# Designing a minibinder against a Chthoniobacter GreA/GreB family elongation factor

The target is a GreA/GreB family elongation factor from Chthoniobacter, possibly one domain of the full protein.

Target sequence: MSKAFTRESDDSGEEAALSRASTLPSGARNRMTVDGAERLQKELAVLADQKAQLEETGEGEISRDELRRVTSRMQALSQRLADAEVIAISESRGDEVRFGMFVTIRDAGGVEDEYRIVGVDEVDLEAGWISWLSPLAQAIVGRKIGDVVQFQAPAGEKKLHIVAVRPPS

The starting design is a 64-residue minibinder with three helices.

Starting sequence: MRRRRRRRDDDDELMEEFRSFIRDYFLPYGFDPDDPDVLKFFSPRERRAAWRRFMRRERARRRR

Modelled complex:
């Protein structure tokens, strides 16, 4: 097993955050799922409560530092929502792969895995949430259950089966 | 000696398969798909999460 994973700090991932911030093509709107926008709005509400509590009860340098962090986070989230194009899943055909959908894919080896197509700010590698701009997402958007997709991936040609598509609950 | 070489070769192959998985499924838009160091675009936490997903797929493939 490679030691690369054990030598890197878990908390030193600022380069990755910068990388994702730069993934939009020029002129592209920042797509966001409805549930993603709702999560950001809920986080803003929580931060507003924290800010009010710090302003009411906070004293000293530690409280000023926390207030700055909370305020900065609120500003960043507000800007993200303002820039976002929130895309709802309409009553389109339920068997078609679209933005925001969960998709089950079977590879040539017969292994099935589930992914969700989301905005660049919503990527979650553990959950399998992939950017709508990723190679996989671009290959499967518009495809339907039962389709066999010949995918010209960066690492080579792949054959994928669209097994299932479902909206978020 | 021979065992160490074989194990290193196997680890290198697995790591390259992992990089290909990342390249094909997760590569951020605007980055060179031929970049040999595609992992640099993901935090350590993200790399570990991707590794777990990749290994689940690899183990499932070996059982078939």
């Amino acid at each position: 097993m490679s030691k690369a994973f054990t030598r890197e700090s878990d908390d030193s991932g600022e380069e990755a955050a910068l990388s994702r911030a730069s993934t939009l093509p020029s002129g592209a709107r920042n797509r966001m799922t409805v549930d993603g926008a709702e999560r950001l709005q809920k986080e803003l509400a929580v931060l507003a409560d924290q800010k009010a509590q710090l302003e009411e009860t906070g004293e000293g340098e530690i409280s000023r530092d926390e207030l700055r962090r909370v305020t900065s986070r609120m500003q960043a989230l507000s800007q993200r929502l303002a820039d976002a194009e929130v895309i709802a899943i309409s009553e389109s055909r339920g068997d078609e792969v679209r933005f925001g959908m969960f998709v089950t894919i079977r590879d040539a080896g017969g292994v099935e895995d589930e992914y969700r197509i989301v905005g660049v700010d919503e990527v979650d590698l553990e959950a399998g949430w992939i950017s709508w701009l990723s190679p996989l997402a671009q290959a499967i958007v518009g495809r339907k259950i039962g389709d066999v997709v010949q995918f010209q991936a960066p690492a080579g040609e792949k054959k994928l089966h669209i097994v299932a598509v479902r909206p978020p609950s | 000696m021979r065992r160490r070489r074989r194990r290193r070769d196997d680890d290198d192959e697995l790591m390259e398969e992992f990089r290909s998985f990342i390249r094909d499924y997760f590569l951020p838009y605007g980055f060179d798909p031929d970049d040999p160091d595609v992992l640099k675009f993901f935090s350590p936490r993200e790399r570990r999460a991707a590794w777990r997903r990749f290994m689940r797929r690899e183990r499932a493939r070996r059982r078939r």

The site combines acidic target residues (D107, D113, E126), nonpolar and aromatic ones (Y115, L125, I130, L136), and a stretch around R20 and T23. The binder approaches mainly through the end of helix 1, the following loop and helix 3. Everything said here about structures and binding comes from computed predictions, with nothing measured. Each trial edits the running best, initially the starting design, and is compared with it.

## Helix 3 and the charged surface

Trial 1 changes R to K at position 45 and E to L at position 46. Predicted affinity decreases, and the variant has no dependable pose. At the start of helix 3, binder R45 only grazes target D10, while binder E46 forms a salt bridge with target R20. Leucine cannot supply that charge, making it the likelier cause, although the edits are not separated.

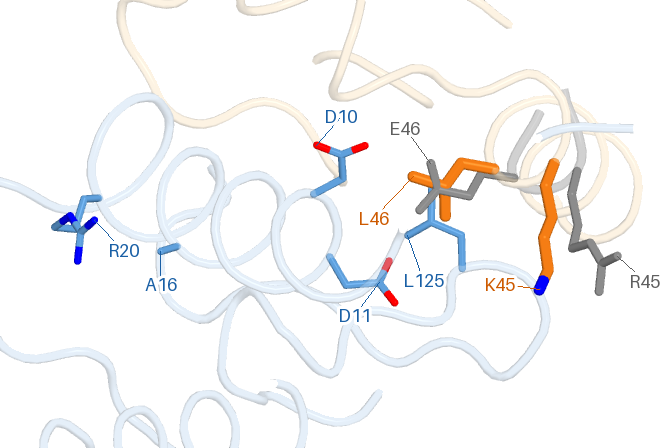
E to L at position 46 and R to K at position 45 near target D10 and R20, with old side chains gray, new ones orange and target residues blue. These views use one predicted model apiece and draw its polar contacts as dashes; the discussion ignores those that don't recur across predictions.

Trial 2 makes four edits: P to L at position 28, F to H at position 41, R to E at position 57 and R to L at position 64. Predicted affinity decreases sharply, leaving the binding mode uncertain. Binder R57 pairs with target D107 and lies against target D113, so glutamate would put an acid among acids. Binder P28 rests on target T23, binder R64 hydrogen-bonds to the backbone of target G109, and binder F41 has no steady contact. Charge repulsion is one plausible cause among several.

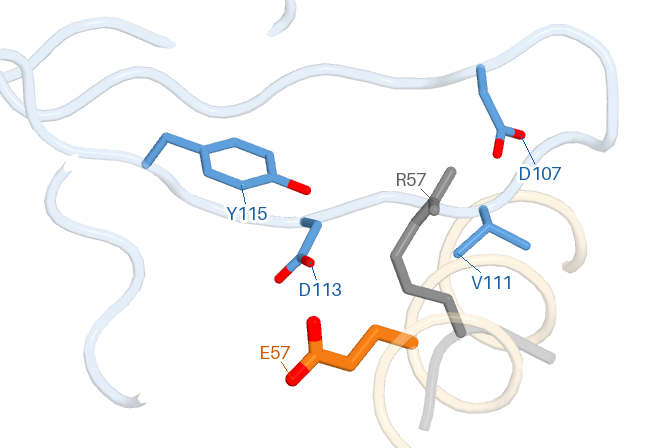
R to E at position 57, laid onto the earlier pose near target D107, V111, D113 and Y115.

In trial 3, D to M at position 11, F to N at position 18 and R to G at position 52 bring a large decrease in predicted affinity, with no reliable placement. Of the three binder residues, only R52 has a steady contact, packing and forming a salt bridge with target E126. The fold may matter as much as that bridge: glycine tends to weaken helices, and asparagine removes an aromatic group that could support helix 1.

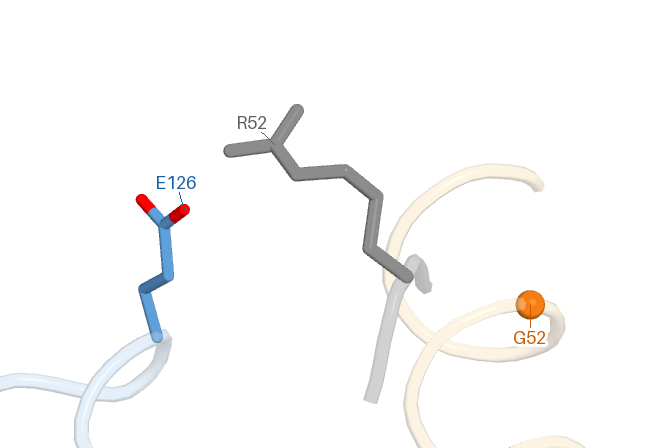
R to G at position 52, laid onto the earlier pose beside target E126.

Trial 4 combines Y to H at position 29, R to P at position 45, R to Q at position 53 and A to F at position 60. Predicted affinity again decreases greatly, and the pose is unresolved. Binder R53 forms a salt bridge with target D113 and hydrogen-bonds to the backbone of target E114, E126 and A127. Shorter, neutral glutamine is unlikely to reproduce that network. The trial also shrinks binder Y29, which covers target T23, P25 and L133, and alters two marginal contacts, so the cause remains open.

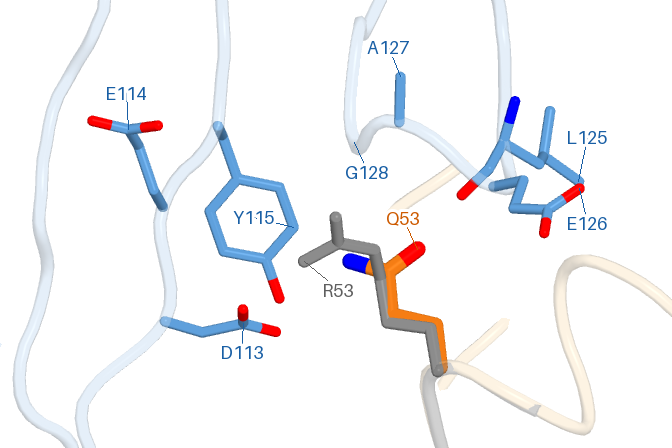
R to Q at position 53, laid onto the earlier pose near target D113, E114, E126 and A127.

Trial 5 tries R to M at position 23, F to L at position 26, P to I at position 28 and R to W at position 53. The decrease in predicted affinity is large, and no trustworthy complex emerges. Tryptophan lacks the charge and multiple hydrogen-bond donors of binder R53, while leucine offers less surface than binder F26 presents to target L125 and I130. The binder residues touching target P154 and T23 change too, so several parts of the interface are disturbed together.

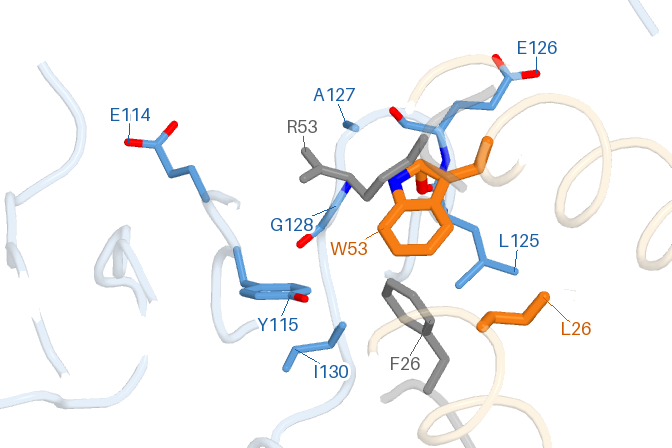
R to W at position 53 and F to L at position 26 near target E114, L125, E126 and I130.

With F to V at position 42, A to H at position 50 and R to Q at position 53, trial 6 decreases predicted affinity steeply and gives no clear docking. Binder F42 and A50 both pack against target L125. Valine may fall short of it and histidine may crowd it, on top of the charge removed at position 53.

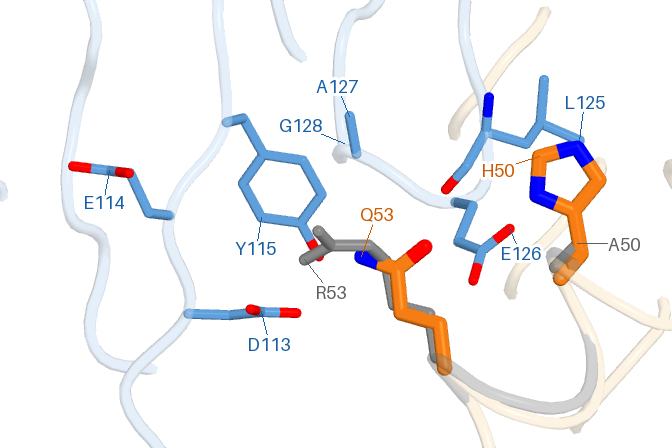
R to Q at position 53 and A to H at position 50, laid onto the earlier pose near target D113, L125 and E126.

## The end of helix 1 and its neighbours

Trial 7 changes D to E at position 24, Y to W at position 29 and R to E at position 47. Predicted affinity decreases. Binder E24 keeps the backbone hydrogen bond with target L136 and the salt bridge with target K158, but loses its contacts with target A155. Binder W29 gains hydrogen bonds to the backbone of target L133 and packs on target Q138, while leaving target T23 and P25. Position 47 has no steady contact either way. The larger side chains may fit less well, though this mix of gains and losses settles little.

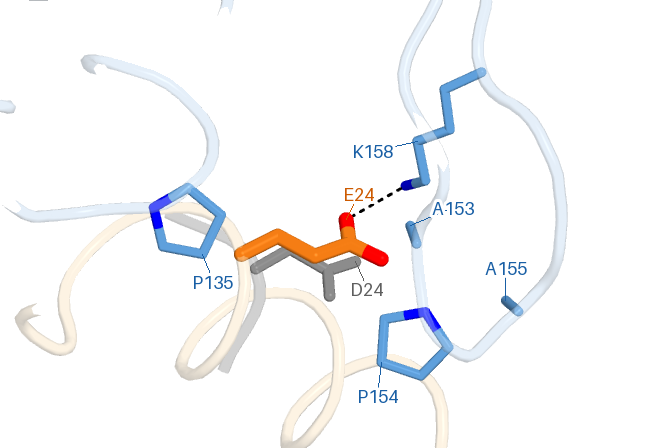
D to E at position 24 near target P135, A153, P154, A155 and K158.

For trial 8, the edits are Y to R at position 25, R to E at position 45 and A to G at position 50. Predicted affinity decreases heavily, and the binder cannot be placed with confidence. Binder Y25 packs against target Y115, L136 and K158, so arginine alters a central contact. Glycine removes the methyl group facing target L125 and may loosen helix 3, while glutamate adds an acid near target D10. No single edit can be blamed.

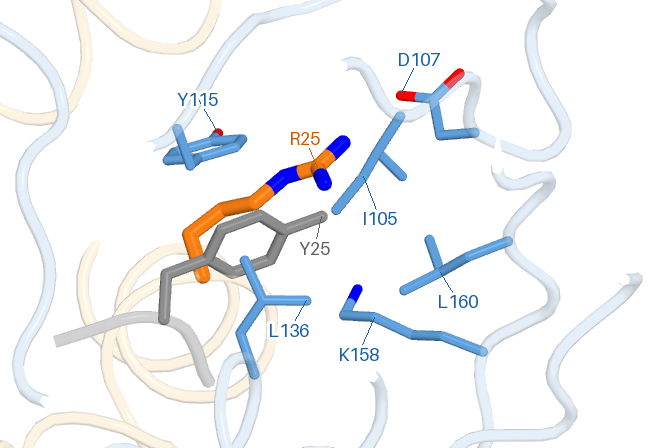
Y to R at position 25, laid onto the earlier pose near target Y115, L136 and K158.

Trial 9 pairs R to K at position 4 with F to H at position 41, and predicted affinity increases. Position 4 has no steady contact before or after. In helix 2, binder H41 now makes a hydrogen bond from its backbone to target R20, where F41 had no lasting contact, and binder D24 gains packing on target F151. The more polar ring may help helix 2 settle against the target, although its effect is not isolated. Both edits enter the running best.

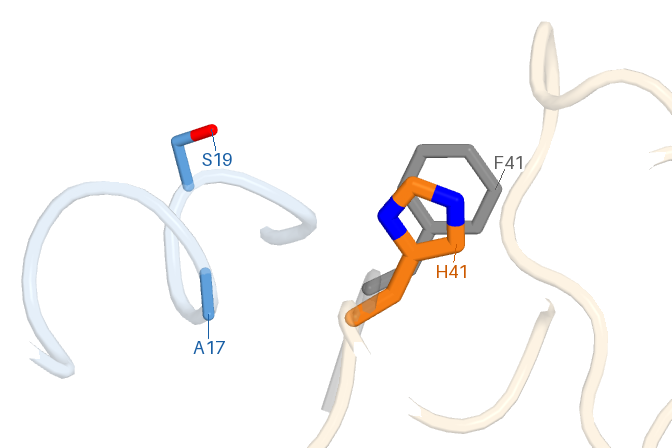
F to H at position 41 near target A17 and S19.

Trial 10 brings together Y to R at position 25, Y to A at position 29 and R to L at position 57. Predicted affinity increases, and all three are carried forward. The pose shifts. Binder R25 retains the packing on target Y115 and L136, adds packing on target I130, and hydrogen-bonds to target Y115, while its backbone bonds to target S131 and S134. Arginine suits such a mixed surface, having a nonpolar stem and a polar tip.

Binder A29 gives up the broad packing of tyrosine for a backbone hydrogen bond with target L133 and contact with target P135. Binder L57 stays against target D113 without the bridge to target D107. Since R25 also appears in trial 8, its effect seems to depend on context; perhaps the smaller residue at 29 lets the loop reseat.

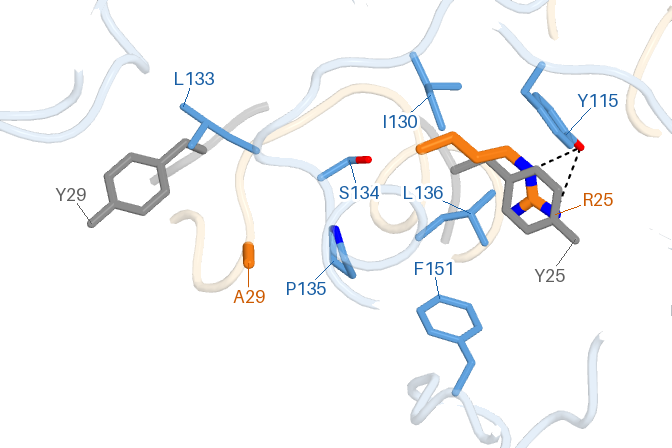
Y to R at position 25 and Y to A at position 29 near target Y115, I130, L133, S134 and L136.

Trial 11 introduces R to K at position 23, P to K at position 28 and R to K at position 61. A large decrease in predicted affinity follows, without a credible pose. Binder R23 hardly reaches target P135, and lysine preserves the charge with which binder R61 meets target D107. The most drastic edit replaces binder P28, which packs on target T23 and P25 and whose rigid ring may shape the loop.

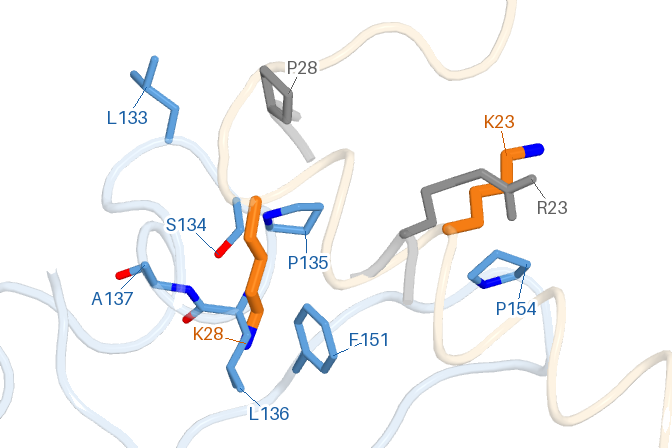
P to K at position 28 and R to K at position 23, laid onto the earlier pose near target L133, P135 and P154.

Trial 12 changes D to N at position 24, R to E at position 25, P to V at position 28 and L to Q at position 57. Predicted affinity decreases drastically, and the complex is poorly defined. Binder D24 and R25 together bond to the target segment from S131 to L136. Glutamate reverses the charge at 25 and shortens its reach toward target Y115, but the replaced proline or the edit facing target D113 could also contribute.

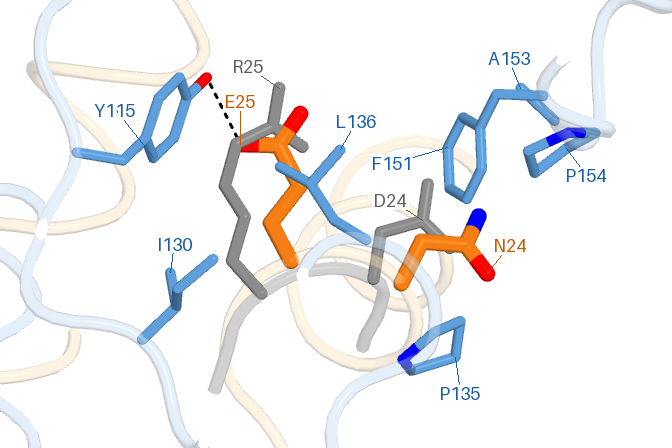
R to E at position 25 and D to N at position 24 near target Y115, I130, L136 and F151.

In trial 13, D to E at position 24, F to L at position 31 and L to T at position 57 decrease predicted affinity. Binder E24 keeps the backbone bonds and adds packing on target A153, and binder L31 still touches target T23. Binder T57 meets target V111 instead of D113, while binder R61 and R64 lose packing on target V111 and G110, and binder P28 leaves target P25. Threonine, a poorer helix former than leucine, may unsettle the end of helix 3.

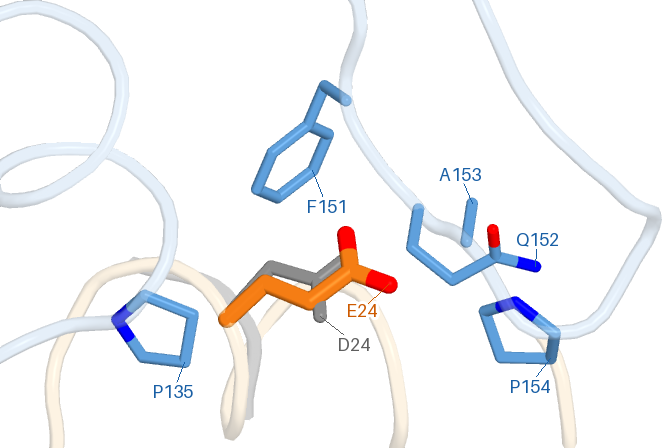
D to E at position 24 near target P135, F151, A153 and P154.

## The periphery and the surface around target L125

Trial 14 consists of D to P at position 11, E to R at position 16, P to I at position 33 and R to A at position 63. Predicted affinity increases, and this becomes the running best. None of these positions has a steady target contact, old or new. Elsewhere, binder R23 gains target P154, binder P28 gains target L133, and binder H41 bonds to the backbone of target S19. Some contacts disappear, including the bridge from binder R52 to target E126, which therefore looks dispensable here. The benefit is presumably indirect; the contacts do not explain it.

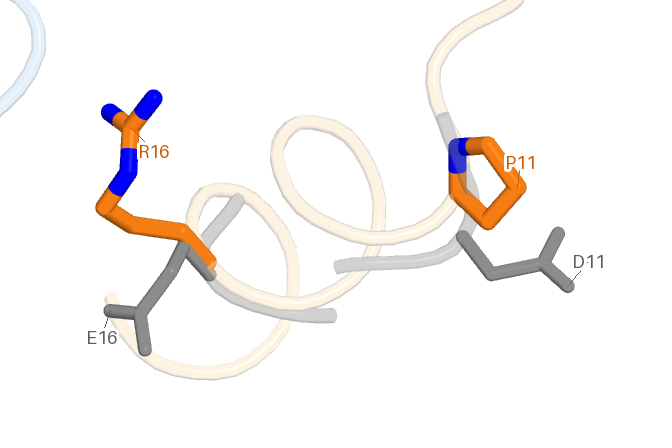
D to P at position 11 and E to R at position 16, with no target residue close enough to be drawn.

Trial 15 makes two edits, F to Y at position 21 and F to R at position 42, and predicted affinity decreases. Position 21 only brushes target Y115 with either ring. Binder R42 keeps contact with target L125 and adds target V123, but its neighbour H41 loses its hydrogen bonds to target S19 and R20. A charged group beside nonpolar residues may displace helix 2, outweighing the extra packing.

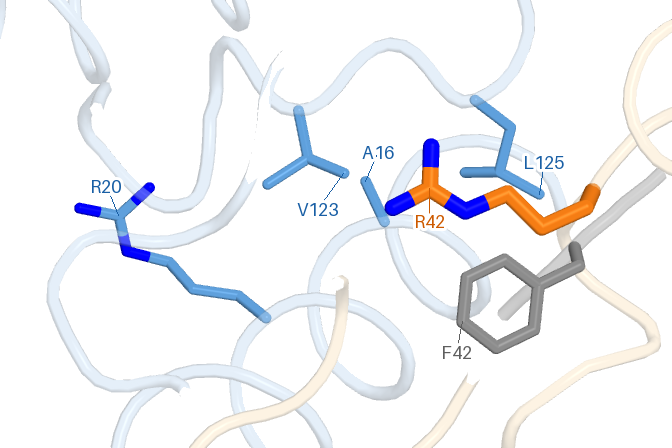
F to R at position 42 near target A16, R20, V123 and L125.

Trial 16 tests K to P at position 40 with R to L at position 53. Predicted affinity decreases by a wide margin. Binder L53 scarcely touches target D113 and L125, and the arginine's salt bridge and hydrogen bonds are gone. A restored bridge from binder R52 to target E126 does not compensate. Proline may also distort helix 2, since binder H41 loses target S19. The emptied polar site fits the earlier trials at position 53.

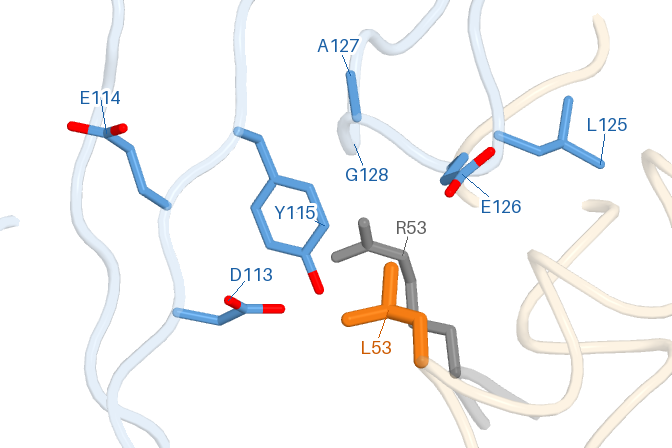
R to L at position 53 near target D113, E114, L125 and E126.

With D to S at position 24 and A to V at position 60, trial 17 decreases predicted affinity. Binder S24 keeps the backbone bond with target L136 and touches target P135, but loses the bond to target S134 and the packing on target F151. Position 60 packs on target V111 either way. New contacts form elsewhere, yet binder P28 leaves target L133 and binder H41 loosens from target S19. Aspartate may position this segment better than serine does.

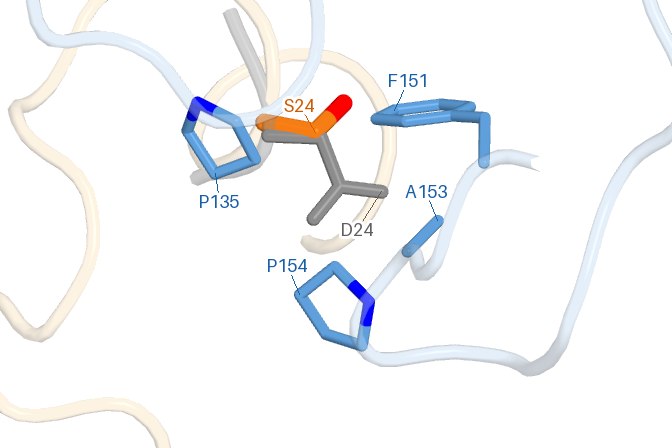
D to S at position 24 near target P135, F151, A153 and P154.

Trial 18 changes F to I at position 26 and P to S at position 28. Predicted affinity decreases sharply, with no convincing pose. Binder F26 spans target V123, L125, W129 and I130, a patch that isoleucine probably cannot cover. Serine removes both the rigidity of binder P28 and the ring that meets target T23, P25 and L133. Either loss could account for the result.

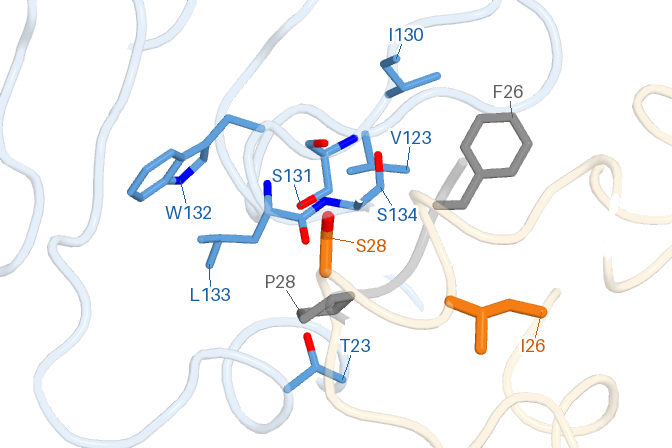
F to I at position 26 and P to S at position 28, laid onto the earlier pose near target T23, V123, I130 and L133.

## The interface as a whole

The best design overall is that of trial 14, which also carries the edits of trials 9 and 10. Its modelled interface is confident, and its predicted affinity is far above that of the starting design.

Final sequence: MRRKRRRRDDPDELMREFRSFIRDRFLPAGFDIDDPDVLKHFSPRERRAAWRRFMRLERARRAR

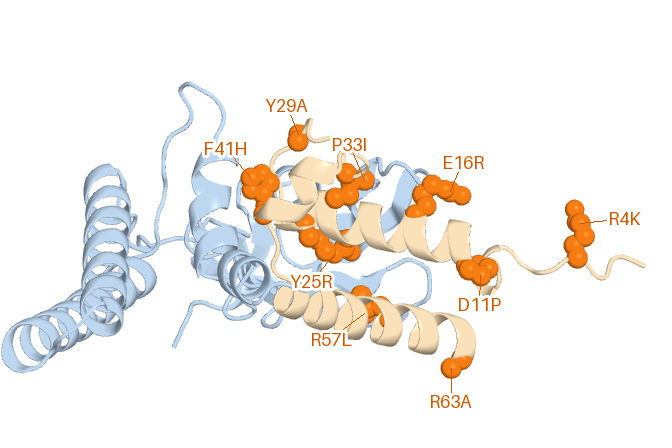
The whole final complex, with the target pale blue, the binder pale orange and side chains that differ from the start as orange spheres.

The predictions favor an interface centred on binder positions 24 to 29: aspartate at 24, arginine at 25 together with alanine at 29, phenylalanine at 26 and proline at 28. This segment combines backbone hydrogen bonds along target S131 to L136 with nonpolar packing. Beside it, they favor histidine at 41 toward target S19 and R20, glutamate at 46 toward target R20, and phenylalanine at 42 with alanine at 50 against target L125. Further along helix 3, they favor arginine at 53 for target D113 and the nearby backbone, with leucine at 57 and arginine at 61 toward target D107.

Because every trial combines edits, these preferences are inferences. The clearest warnings are against replacing binder P28 or R53, since every variant doing so shows a large decrease in predicted affinity. The predictions also argue against shrinking binder F26, substituting binder D24, placing an acid at 25 or 57, and putting glycine within helix 3.